Antibody substitutions against ribonuclease VapC

The starting design is an antibody Fv whose heavy chain (HC) and light chain (LC) sit against a largely helical face of ribonuclease VapC. Every structure and binding outcome here is a computed prediction, not a measurement.

Target: MILADTSIWIDYLAREDHALRTLLQQDKILVHPLLIGELAMGNLRNRANILGFLHELPFAAFVLNAEVLELLETHLLFGRGIGYIDAHLLASVRATAGASLWTRDRRLHDIATELGVAYTG

Starting design: VH: QVQLVQSGAEVRKPGASTKVSCKASGYTSIYARTHWVRQAPGQGLEWMGIIYISEGSITYAQKLQGRVTMTRDTSTSTVYMELSSLRSEDTAVYYCARRYGYPGEGSERSEYWGQGTLVTVSS VL: QSVLTQPSSVSGTPGQRVTISCSGSSSNFKDYRVNWYQQLPGTAPKLLIYGNSNRPSGVPDRFSGSKSGTSASLAISGLQSEDEADYYCAATEFFGSVLVFGGGTKLTVL

Modelled complex:
Amino acid sequence: MILADTSIWIDYLAREDHALRTLLQQDKILVHPLLIGELAMGNLRNRANILGFLHELPFAAFVLNAEVLELLETHLLFGRGIGYIDAHLLASVRATAGASLWTRDRRLHDIATELGVAYTG
Amino acid sequence: QVQLVQSGAEVRKPGASTKVSCKASGYTSIYARTHWVRQAPGQGLEWMGIIYISEGSITYAQKLQGRVTMTRDTSTSTVYMELSSLRSEDTAVYYCARRYGYPGEGSERSEYWGQGTLVTVSS
Amino acid sequence: QSVLTQPSSVSGTPGQRVTISCSGSSSNFKDYRVNWYQQLPGTAPKLLIYGNSNRPSGVPDRFSGSKSGTSASLAISGLQSEDEADYYCAATEFFGSVLVFGGGTKLTVL
């Protein structure tokens, strides 16, 4: 299962012919509440149907805010150019068996690789 | 727990209108879509349309376009379905349905259905 | 106009595995999400499967869904007498708002 971040979703929504579509057809995509919230802040075409669709996908494991803060302290994730939503996505993917994180952000990808959860496909 | 409570059974004459309400008790996600579905006696399920509570965007079944109107009242978490120019074949149980909840919000991911509203169209 | 075709009836005996098919007529069925509903007599439908294969909370794992090509399937393992009901598939395209129901399948437990 693959959690695609906001950067991947925005690229797919802009271009339709994207590898994300194939993974959706194969039932391989997870979502996250904070990912949906971040997309909901955007000016989406077909917004109601896109947000409705995202709510019908399976969710990555939910982690408490305190667990995310512990992750960033124990793995020294601060000062590396990633946001707090990114840290939530990393924590949820780590808590979801067999999951990986897909991102276009090189820094987030490097951190996901160090944590053993990067999607490389 | 989330419940969808619908208005009571109605008897109408051909050519009249009916308006069925569906009120959510308990919390539901604002991104959950409310569907209206009907079932004629002894028949299968027929989709009528969808409305979003938060945005008010609506899609109707093509077969019912021009006769069906859906509205919402966000302050009471209530949606309405009105069907006009009633015919005998509109006799059915009318259901509302919506999905709610995220993992970790204290509610389960599910889809809730109202109890159904029998609308009988007879002369 | 999309059509979902289900068998009108299926039967099984307690403990068996039964499957109910749902065939789409559209060449783009790969871009559809399929839900499955159970309807006991005199009651509203209940969601069993969403997004092709996901179970909501409270649905036993003996219910499973799958989708490939132009068809979807609901499987019921360890069949029980209380599983006797009508079963409906329903499908929506990715980012679509229109929901299409299949004709329904009556499951009889012998």

Numbering runs sequentially along each chain. Antibody residues carry HC or LC, and unprefixed residues belong to the target.

In CDR-L3, LC F95 rests against Y12, L13, I50 and F53, while LC F94 covers L24, Q25 and F53. HC R33 and LC R33 form salt bridges with E56, HC E55 with R47, and LC D31 with R21. CDR-H3 lies over P33, H55 and F59. Each mutant is built on the best design so far, the incumbent, and compared with it.

Q: What happens with HC Y52R and LC D31W+G96Y?

A: The calculation strongly disfavors this mutant. In the incumbent, HC Y52 in CDR-H2 hydrogen-bonds to N49 and the A48 backbone, LC D31 in CDR-L1 engages R21 and Q25, and LC G96 just grazes N49. The mutant cannot be placed reliably, so its contacts are unknown. Lost polar partners or added bulk could be responsible.

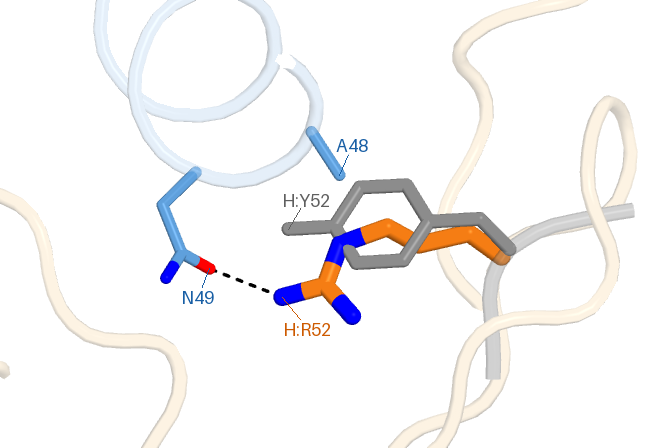
HC Y52R near target A48 and N49, with the old side chain gray, the new one orange and target residues blue. Throughout, dashed lines are the polar contacts of just the one model drawn; some don't hold up in repeat predictions, and the text doesn't count them.

Q: How about HC Y52I with LC F95P?

A: The pair is disfavored. HC I52 still touches A48 but has no hydroxyl for hydrogen bonding. LC P95 keeps only F53 from the hydrophobic cluster and loses the backbone hydrogen bonds to N46 and N49. New bonds elsewhere to H55 and R47 apparently do not compensate.

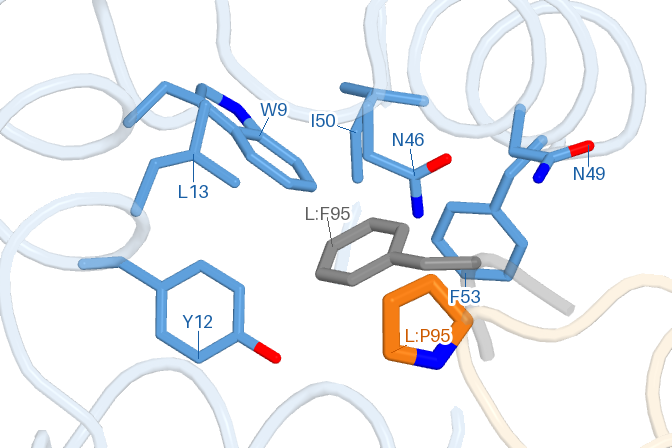
LC F95P among target W9, Y12, L13, N46, N49, I50 and F53.

Q: Where does HC S29F+P103Y lead?

A: It is favored and becomes the incumbent. In CDR-H3, HC P103 lay against F59, whereas the tyrosine hydrogen-bonds to H55 through its backbone. In CDR-H1, HC S29 only brushed H55, and the phenylalanine finds no lasting partner. Replacing proline frees a backbone amide and may help the loop settle, though neither substitution is tested alone.

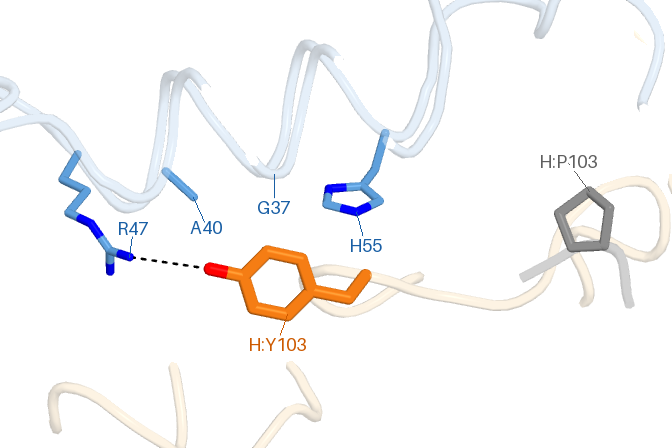
HC P103Y with target G37, A40, R47 and H55, the old binder overlaid on the new pose.

Q: What does the calculation make of LC D31E+F95G?

A: It strongly disfavors them, and no dependable complex emerges. Glutamate preserves the charge that paired LC D31 with R21, though with a longer reach. Glycine removes the entire LC F95 ring, which in this incumbent also touches W9. That looks the more damaging loss, but this is an inference.

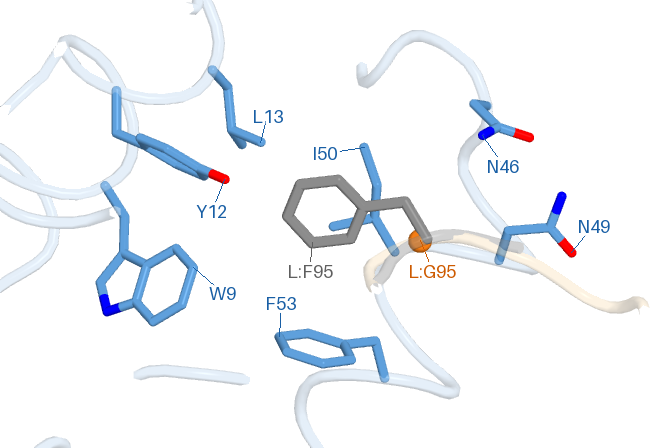
LC F95G beside target W9, Y12, L13, N46, N49, I50 and F53.

Q: How does LC G51E+F94Y fare?

A: It is disfavored. LC Y94 leaves the L24, Q25 and F53 patch to lean on R21 and hydrogen-bond with it. In CDR-L2, LC position 51 merely trades a faint touch on D27 for one on Q25. The antibody shifts, and HC R109 loses its bonds to the H55 and L57 backbone. The added hydroxyl may suit the mostly nonpolar patch poorly.

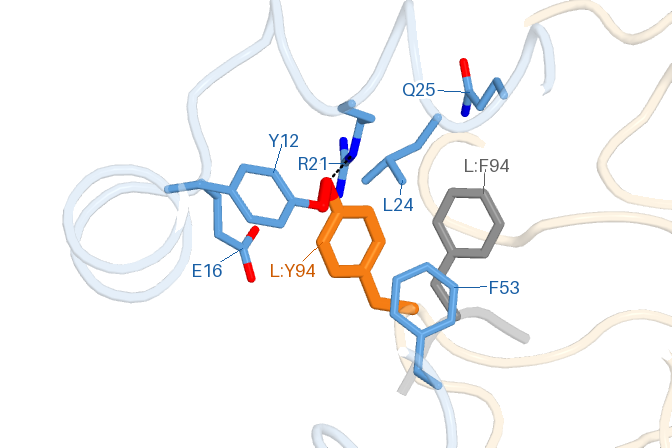
LC F94Y with target Y12, E16, R21, L24, Q25 and F53.

Q: What follows from HC Y102E+G104F in CDR-H3?

A: The calculation disfavors the mutant. HC Y102 lay against L51 and H55 and hydrogen-bonded to the A48 backbone, but glutamate holds no persistent contact. HC F104 only skims F62, where glycine had no regular partner. HC Y103 picks up H32 and F59, seemingly too little to replace the lost ring.

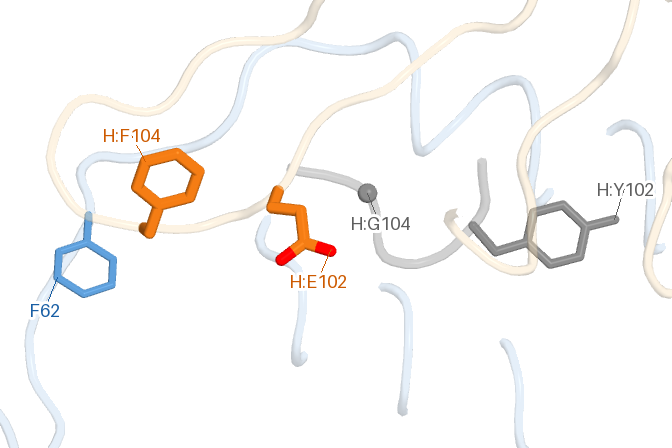
HC Y102E+G104F near target F62, the old binder overlaid on the new pose.

Q: What of LC N54Y+G96S?

A: This mutant is favored and takes over as incumbent. LC N54, in CDR-L2, scarcely reached E56 and P58. The tyrosine rests on P58 and hydrogen-bonds to the D27 backbone, while LC S96 grazes N49 as glycine did. HC R33 and HC Y100 also gain packing against E56. An aromatic ring suits a proline surface, making LC Y54 the likelier contributor, though it is not isolated.

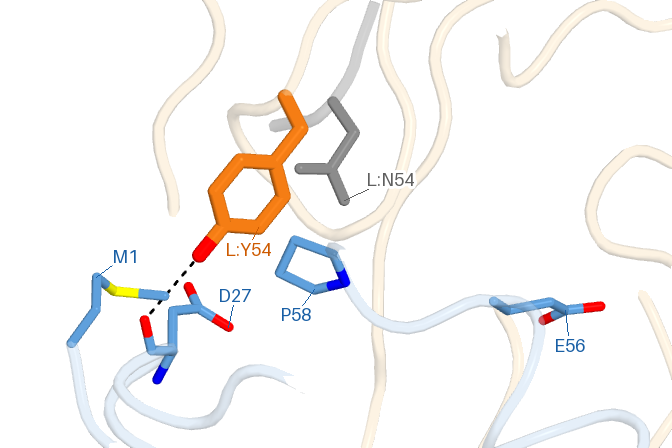
LC N54Y with target M1, D27, E56 and P58.

Q: How is HC Y102R+S107N received?

A: It is disfavored. In this incumbent HC Y102 and HC S107 only brush H55 and F59 respectively, and neither replacement holds a contact. Those small losses explain little. More telling may be that HC R33 loses G52 and its salt bridge to E56, even as HC Y103 gains P33 and F59.

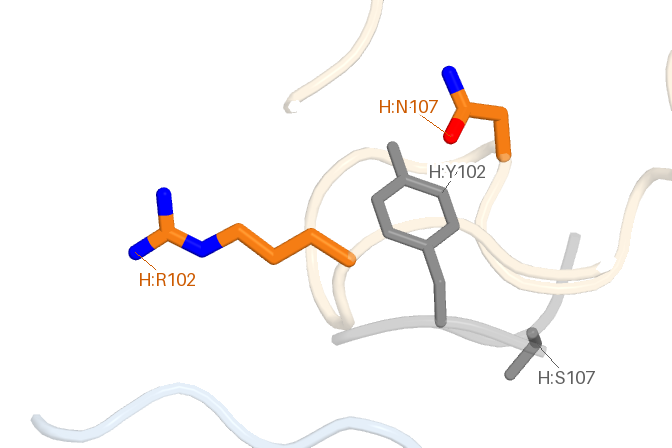
HC Y102R+S107N, the old binder overlaid on the new pose, with no target residue close enough to draw.

Q: And HC Y102R with LC K30G?

A: Here the calculation is strongly against the mutant. HC R102 again finds no stable partner, and glycine gives up most of the contact LC K30 made with Q25. Packing of HC R33 on E56 and HC Y103 on H55 also goes. The steeper fall suggests that the lysine matters, perhaps also because glycine loosens CDR-L1.

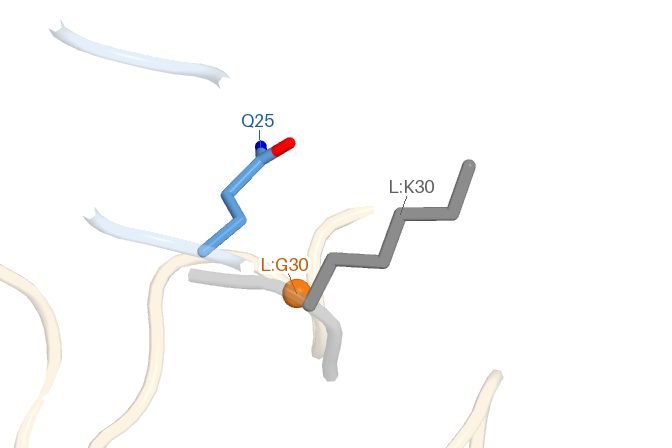
LC K30G beside target Q25.

Q: What comes of HC R99Y with LC S97L?

A: The combination is strongly disfavored. HC R99 in CDR-H3 formed a salt bridge with E56, and LC S97 in CDR-L3 a hydrogen bond with N49. The replacements touch the same partners but supply only packing. Covering polar groups without bonding to them probably costs predicted affinity.

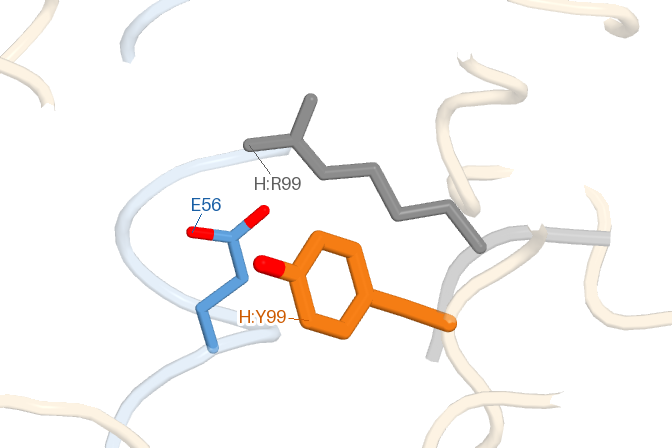
HC R99Y beside target E56.

Q: How does HC E105Y with LC S53R+S97G compare?

A: It is favored, giving a new incumbent. Neither HC E105 nor LC S53 had a regular partner. Now HC Y105 lies on the nonpolar P33 and F59, and LC R53 forms a salt bridge with D27 and hydrogen-bonds to its backbone, while LC N52 and LC Y54 lose their bonds there. LC G97 gives up the serine's bond to N49, but the LC S96 backbone supplies one. Both new side chains plausibly help.

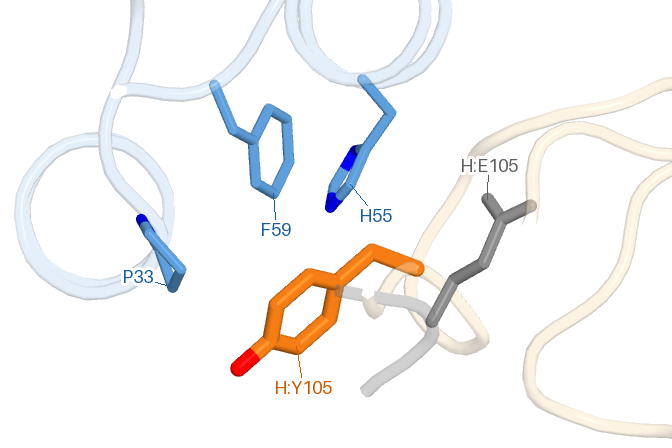
HC E105Y with target P33, H55 and F59.

Q: What is the effect of LC Y50S+Y54N+F95I?

A: The calculation strongly disfavors it. LC position 50, in the framework, only grazes E56 either way. Restoring LC N54 forfeits packing on D27 and P58. LC I95 makes a backbone bond to N49 but leaves the hydrophobic cluster, and LC F94 moves toward it, abandoning L24 and Q25. Hydrophobicity alone may not replace the ring's size and shape.

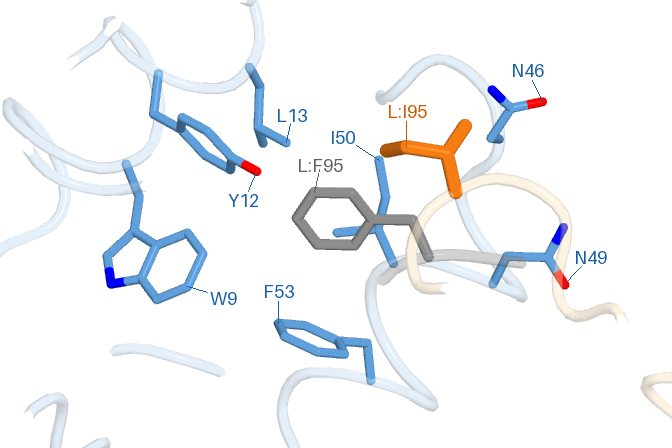
LC F95I among target W9, Y12, L13, N46, N49, I50 and F53.

Q: What about HC R33Q+Y105M with LC F95N?

A: This too is strongly disfavored. Neutral HC Q33, in CDR-H1, loses the E56 salt bridge and hardly reaches G52. HC M105 keeps P33 but not F59. Polar LC N95 exchanges the hydrophobic cluster and its N46 bond for a backbone bond to N49. With all these sites weakened together, blame cannot be apportioned.

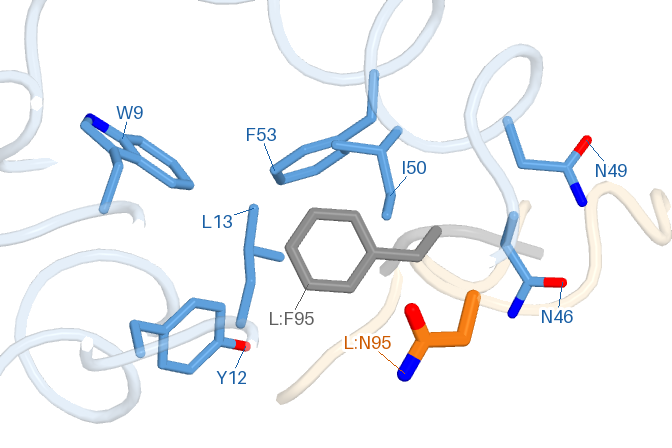
LC F95N with target W9, Y12, L13, N46, N49, I50 and F53.

Q: How does HC R33S with LC R53E turn out?

A: It is strongly disfavored by the calculation. Short HC S33 loses both G52 and E56. LC E53 replaces the salt bridge to D27 with a nearby like charge. Both acidic target residues thus lose an arginine partner, a likely reason for the drop.

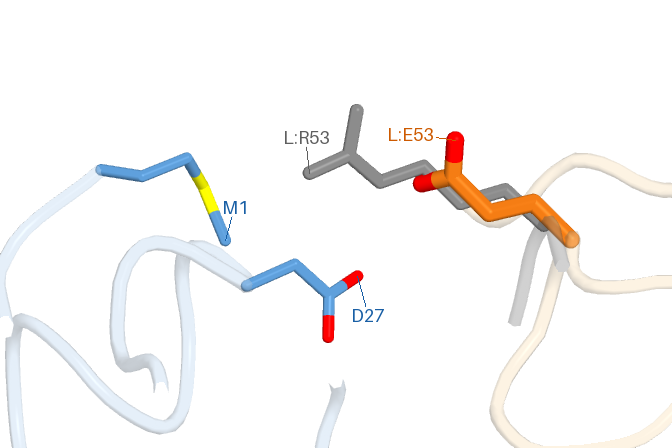
LC R53E near target M1 and D27.

The best design overall carries HC S29F+P103Y+E105Y and LC S53R+N54Y+G96S+S97G. The calculation strongly favors it over the start and models its interface with confidence.

Final design: VH: QVQLVQSGAEVRKPGASTKVSCKASGYTFIYARTHWVRQAPGQGLEWMGIIYISEGSITYAQKLQGRVTMTRDTSTSTVYMELSSLRSEDTAVYYCARRYGYYGYGSERSEYWGQGTLVTVSS VL: QSVLTQPSSVSGTPGQRVTISCSGSSSNFKDYRVNWYQQLPGTAPKLLIYGNRYRPSGVPDRFSGSKSGTSASLAISGLQSEDEADYYCAATEFFSGVLVFGGGTKLTVL

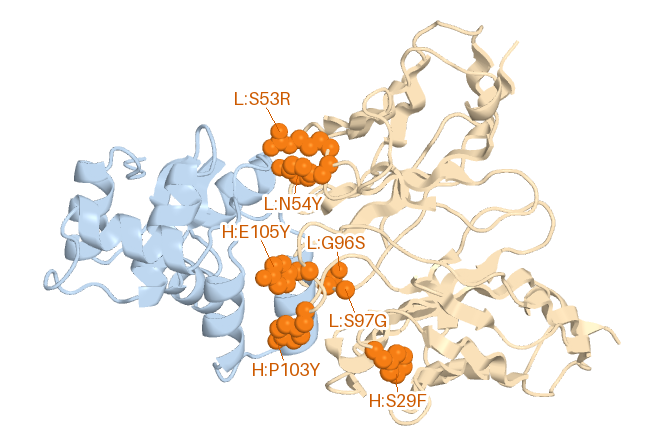
The final complex, with the target pale blue, the binder pale orange and side chains that differ from the start as orange spheres.

What does this target want? With the caution that substitutions always came in groups, the predictions favor phenylalanine at LC 95 against W9, Y12, L13, I50 and F53, and at LC 94 against L24, Q25 and F53. They favor tyrosines at HC 102 and 103 by H55, HC 105 on P33 and F59, HC 52 on A48, and LC 54 on P58.

They also favor complementary charges: arginines at HC 33 and 99 for E56 and at LC 53 for D27, with LC D31 facing R21 and HC E55 facing R47. The best design keeps LC K30 on Q25, HC R109 bonded to the H55 and L57 backbone, and small residues at LC 96 and 97 near N49. The predictions argue against removing the LC F95 ring, putting a charge at HC 102, neutralizing the partners of E56, or bringing an acid up to D27.